Mutations in a minibinder against a bacterial DUF1801 domain-containing protein

Target, the DUF1801 domain-containing protein: MTIEQFRKLALALSGAVEAAHQNHPDFRVGGRIFASLGYPDAQHGMVKLTPEWQQKFVDQWPDTFQPCRGAWGRQGCTSVRLARVPSEVMKTALESAFAHAGTSPKARNAKRRKVANSKS

Starting minibinder, 93 residues: MSEEAIKKVEKLFKDFVKLGEEELKDEEELQEFIEFAASLTDEIAGYPPFYQYKVEGISKEEAKEVVRKFFPGSEEKLEETLEKVDELFRLSQ

Structure prediction before any mutation:
């Protein structure tokens, strides 16, 4: 798929907004990045999955999805070869990343959680 | 950086996660620390920073100041975490 097709799929998710870091477009919900474009190069997108879902996508589509290198890869950041990914697969991966980011305990800077009890 | 040194950097990231989980009870604060640790260790390993925190060219002293802001309560755990920062920067030399 093209960069524009990826962008359209990412922005179709309710509350998704486009921003950027270091000349790379990124896509955020609740202030958290769930996807981006241009890393490691223009032929790739990225989705921030749970490590569990990352493993599932990598196992099922090993020529298309790969963990990003380093610590961020182990936190679930997963590169996607845009030329190889079917639209339905890309949509499913983007929905998973969006759900993970949108349900995170960390909200945008609007709320702080208090430490409830020392037992945790 | 050698494969051995990269494996040591990866272990240090896991060590930072464990230390954060032991000391930081606020889930938001813990998540912020883990993201800093991921960015710092990837910077030292020579991997391009993926989610920009301002760690490009960060000095050891600057990294230690960030750690102090996260760990204000326990001198023992703070000292242990600062020693991991020292170890991390030695691997970059």

The site centred on target W72, with G70, A71, R74 and Q75 nearby and a largely hydrophobic patch that included Y39, M46 and C77. The binder met it with its first two helices and the loop around F50. All structures and binding effects described here were predicted by computation, and none was measured. Each step was compared with the baseline, the best design up to that point.

Step 1, Y51G, was expected to enhance affinity and became the baseline. The loop tyrosine had rested against target I33, K48, W72 and C77, contacts that glycine largely gave up. The binder shifted, and its F50 backbone gained a hydrogen bond to target K48. Removing the ring may have let the loop settle more favorably.

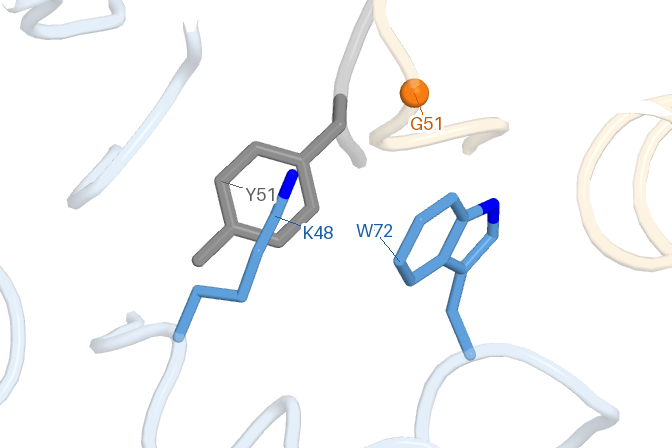
Y51G near target K48 and W72, with the old binder laid onto the new pose, the old side chain gray, the new one orange and target residues blue. Only one of the repeated predictions is pictured each time, with dashes for its possible hydrogen bonds; the text counts only contacts that most of the models share.

Step 2, Q31E/Q52G, was expected to reduce affinity greatly. Binder Q31 in helix 2 had contacted target R108, and loop residue Q52 had hydrogen-bonded to target R32. The variant could not be placed reliably. Glycine cannot make a side-chain hydrogen bond and may have loosened the loop, but the mutations were not separated.

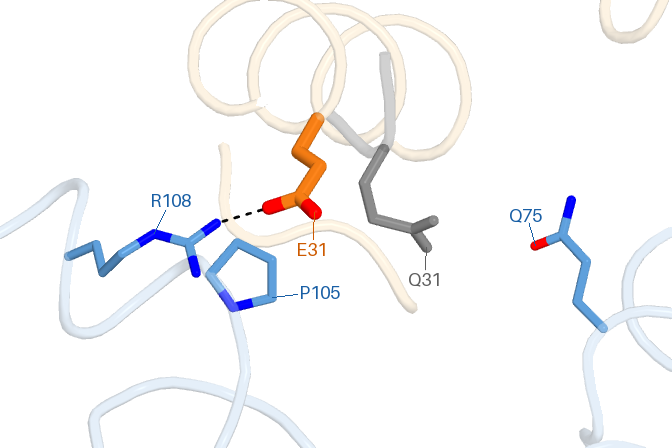
Q31E with target Q75, P105 and R108.

In step 3, S39T/F50M lowered the predicted affinity. Threonine kept the hydrogen bond from helix 2 to target W72. Methionine still reached target Y39, M46, C68 and W72, but in a shifted pose it lost C77 and the backbone bond to K48. A flexible chain may fill this patch less well than a flat ring, though S39T could have contributed.

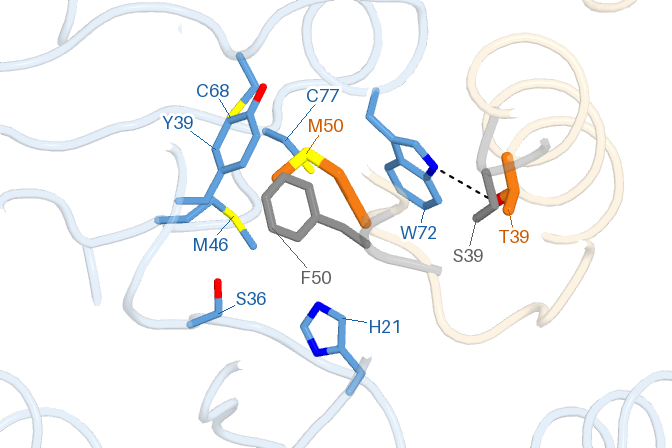
F50M and S39T among target Y39, M46, C68, W72 and C77.

Step 4 introduced Q31E/E35D/P49N, which was expected to enhance affinity and was carried forward. Binder E31 formed a salt bridge with target R108 and touched P105. The shorter D35 stayed against target W72 but lost the bridge to R32, while N49, like the proline, only grazed the target. The new charge pair may have helped, although no mutation was isolated. The tolerance of E31 here pointed toward Q52G as the problem in step 2.

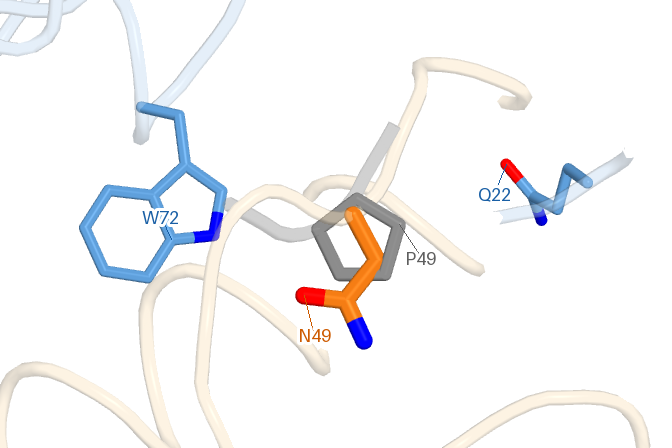
P49N beside target Q22 and W72.

For F13L/E27D/D42F, step 5, a large loss of affinity was predicted, and no dependable pose emerged. Binder F13 had lain against target A71, R74 and Q75, whereas E27 was peripheral. Binder D42 had hydrogen-bonded to the backbone of target A71 and W72. A phenyl ring cannot accept those bonds, which offered one plausible cause.

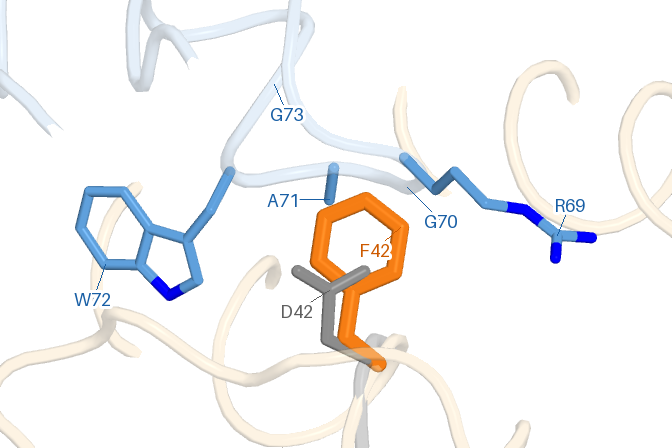
D42F near target G70, A71 and W72, with the variant laid onto the earlier design's pose.

Step 6, D26T/E28D/P48L, was also expected to reduce affinity sharply and left the binder's placement uncertain. Binder D26 had had no lasting partner, but E28 had touched target P105 and K106, and P48 had met target Y39. Shortening the acid or losing proline's restraint on the loop could each have mattered.

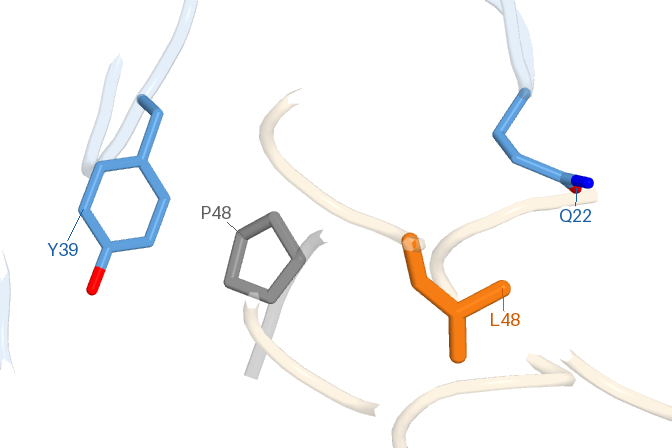
P48L with target Q22 and Y39.

With I34Q/P48W in step 7, predicted affinity fell steeply, again without a reliable pose. Binder I34 had only brushed target Q75. Both variants lacking P48 fared badly, suggesting that a compact, rigid residue suited the spot beside target Y39, though neither changed it alone.

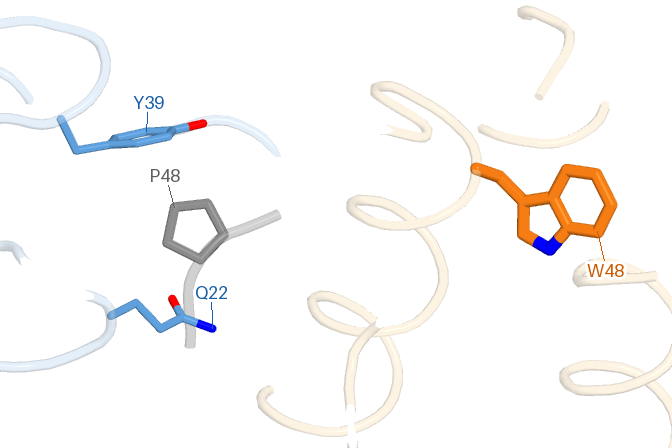
P48W near target Q22 and Y39, with the variant laid onto the earlier design's pose.

Step 8 made F13L alone, and it was expected to reduce affinity greatly. Leucine in helix 1 still met target A71 but no longer reached R74 or Q75. Binder K14, E28 and A38 also lost contacts. The larger aromatic ring probably spanned the hydrocarbon parts of those target side chains and steadied both binder helices. This mutation could by itself have accounted for the drop in step 5.

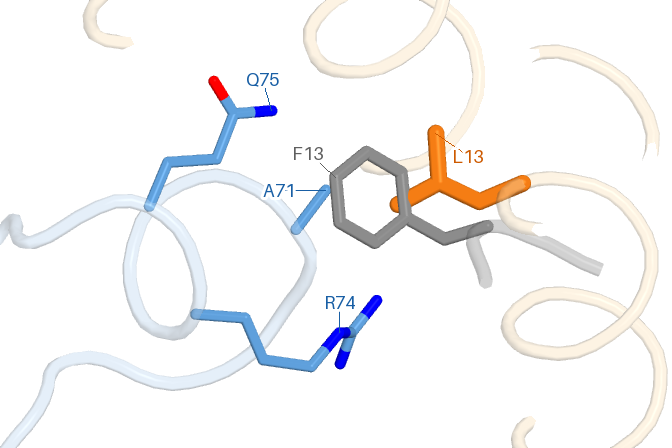
F13L against target A71, R74 and Q75.

In step 9, D42I/F50Y brought a large predicted loss of affinity and no trustworthy pose. Isoleucine removed the carboxylate that had bonded to the backbone of target A71 and W72. Tyrosine added a hydroxyl to a ring that had sat among target H21, Y39, M46, W72 and C77. Either could have been costly.

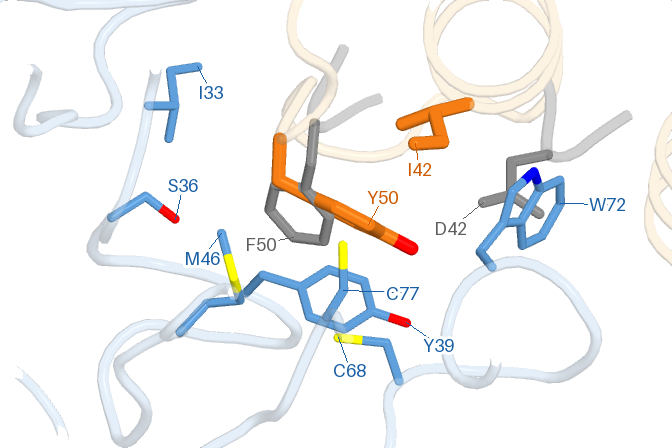
F50Y and D42I with target Y39, M46, W72 and C77.

Step 10, S39D, was expected to leave affinity about unchanged and was not kept. Aspartate preserved the hydrogen bond to target W72 and added some packing there, while binder K14 lost touch with target R74. Serine, threonine and aspartate had all made this bond, so a small side chain bearing oxygen seemed sufficient for it.

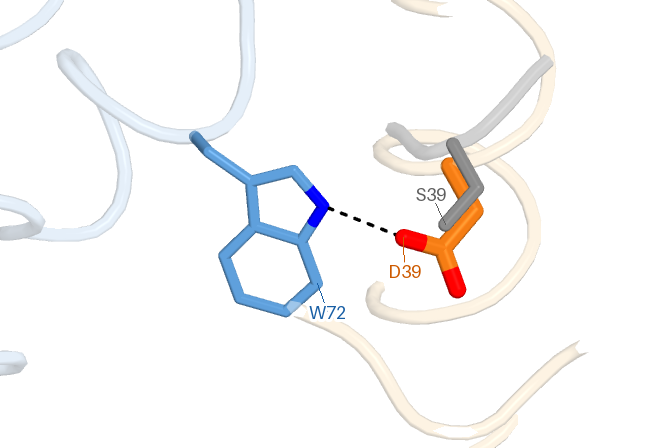
S39D beside target W72.

E3I/F50I, step 11, was expected to reduce affinity substantially. Binder position 3 made no lasting target contact in either form. I50 touched target Y39, C68, W72 and C77 but lost M46, and its backbone bonded to H21 instead of K48. Binder F13 and K14 also lost target R74. A poor fit of the branched side chain seemed the likelier cause, although an indirect effect of E3I remained possible.

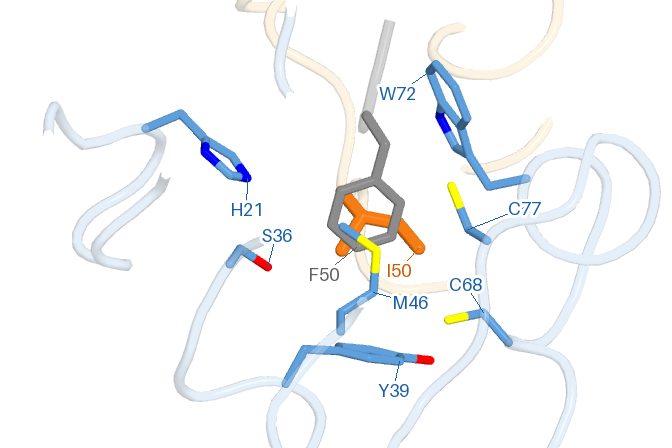
F50I among target H21, Y39, M46, C68, W72 and C77.

Step 12 combined E27D/D42Y, and predicted affinity dropped far below the baseline, with the pose unresolved. Binder E27 had scarcely reached target N109, so suspicion fell on D42. Like phenylalanine and isoleucine, tyrosine probably could not replace a short carboxylate against the backbone at the start of the target helix.

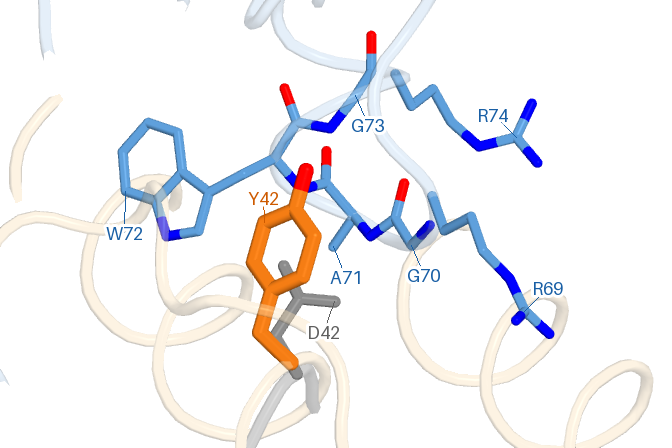
D42Y near target G70, A71 and W72, with the variant laid onto the earlier design's pose.

Step 13, E31Q/E43I, was expected to enhance affinity and became the baseline. Restoring Q31 gave up its bridge to target R108, and I43 just skimmed target Q22, where the glutamate had had no steady partner. These direct contacts did not explain the gain. The pose shifted, however, and binder E32 and D35 both formed salt bridges with target R32, while binder E28 now paired with target R108. The benefit may have come from this realignment of helix 2.

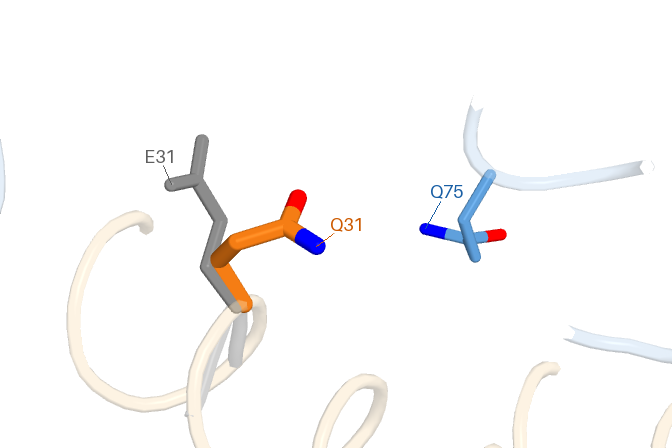
E31Q near target Q75, with the old binder laid onto the new pose.

In step 14, E28Q/E32K/Y47F was expected to reduce affinity severely. Binder position 28 lost its salt bridge to target R108, and position 32 lost those to target R32 and R113. F47 stayed against target R69 and G70 but lost tyrosine's hydrogen bond to R69. The binder moved, and its D35 bridge also broke. Removing acids and adding a lysine probably suited this arginine-rich surface poorly, though the individual costs were unknown.

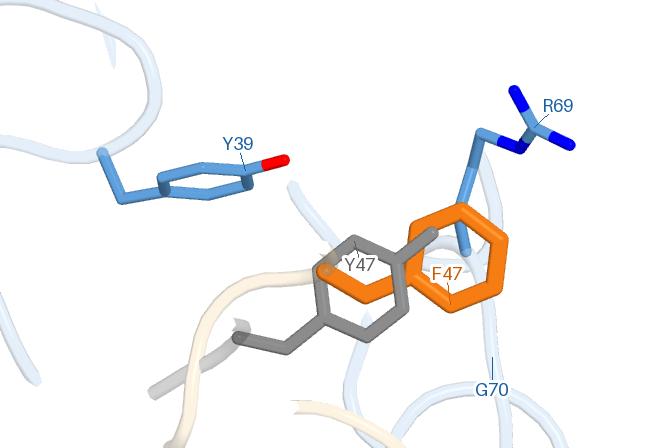
Y47F with target Y39, R69 and G70.

The single mutation D35I, step 15, caused a large fall in predicted affinity. Isoleucine still lay against target W72, but the salt bridge to target R32 disappeared, as did the hydrogen bond from binder S39 to W72. Since the design in step 4 had improved while losing that bridge, disturbance around W72 by the branched side chain may have mattered alongside the missing charge.

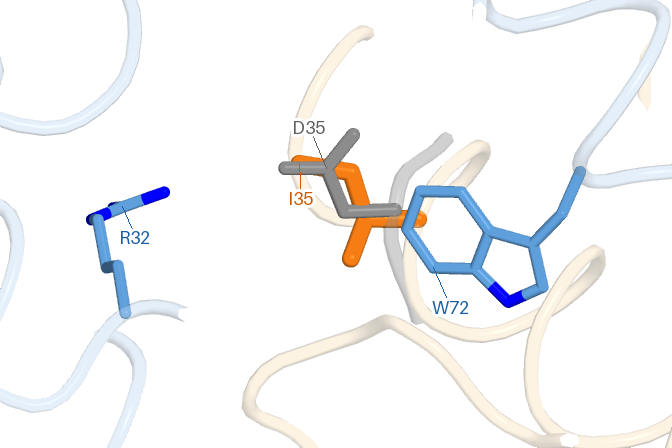
D35I with target R32 and W72.

Step 16, I34T/F50V/F70L, was expected to reduce affinity greatly. Binder positions 34 and 70 had made only glancing contacts. V50 reached target Y39, M46, W72 and C77 but lacked the backbone bond to K48. As the pose moved, binder Y47 and N49 lost their hydrogen bonds to target R69 and Q22. Valine may have been too small to hold the loop in place, although the other mutations could have altered the binder's own packing.

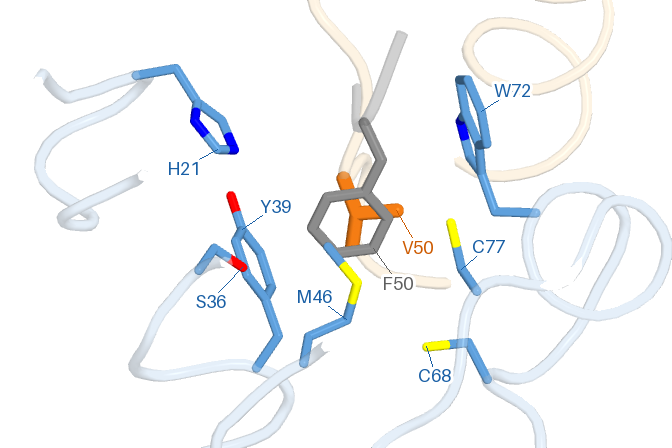
F50V among target Y39, M46, W72 and C77.

Step 17 tested F50H, which was expected to reduce affinity. Histidine kept the backbone bond to target K48 and the contacts with W72 and C77, but traded M46 for Y39 and C68. The bridges from binder E32 and D35 to target R32 were lost, along with the bond from binder Y47 to target R69. A smaller, more polar ring apparently matched this patch less well.

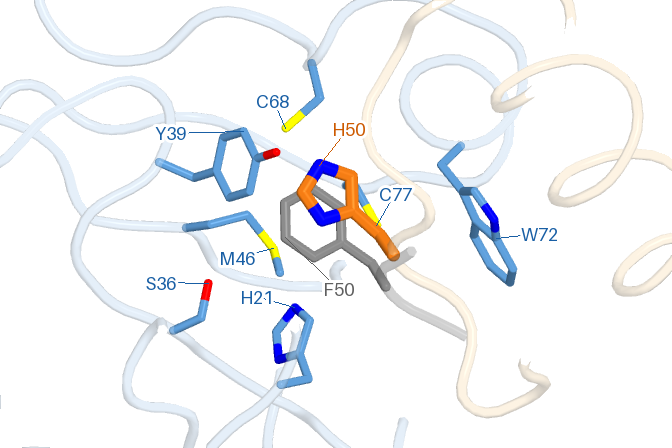
F50H among target Y39, M46, C68, W72 and C77.

The best design overall came from step 13. It differed from the start by E35D/E43I/P49N/Y51G, which together were expected to enhance affinity greatly, and its interface was predicted with confidence.

Final sequence: MSEEAIKKVEKLFKDFVKLGEEELKDEEELQEFIDFAASLTDIIAGYPNFGQYKVEGISKEEAKEVVRKFFPGSEEKLEETLEKVDELFRLSQ

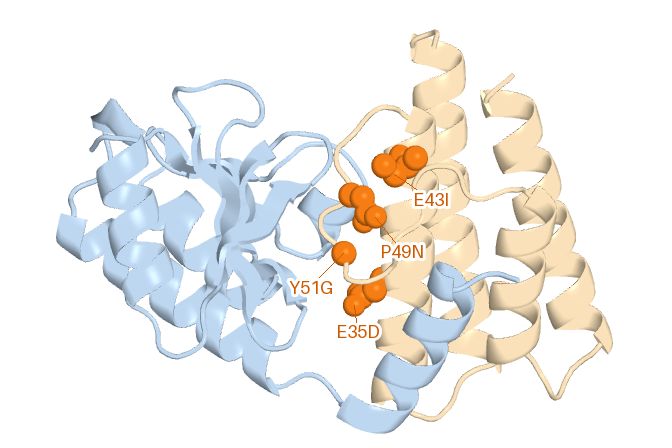
The whole final complex, with the target pale blue, the binder pale orange and the side chains that differ from the start as orange spheres.

Taken together, the predictions favored a binder that surrounded target A71 and W72. Binder F13 supplied an aromatic ring across target A71, R74 and Q75, and F50 supplied another against target M46, W72 and C77. Helix 2 offered a small A38, a hydrogen-bonding serine or aspartate at 39, and D42 for the target backbone. Its acids at 28, 29, 32 and 35 matched the target arginines R32, R108, R112 and R113. In the binder loop, glycine was preferred to tyrosine at 51, and Y47, P48 and Q52 were retained.

The clearest things to avoid, each tested alone, were leucine at binder position 13, isoleucine at 35 and histidine at 50. Combined mutations also argued, less directly, against other replacements of F50, bulky residues at 42 or 48, glycine at 52, and the removal of negative charge from positions 28 and 32.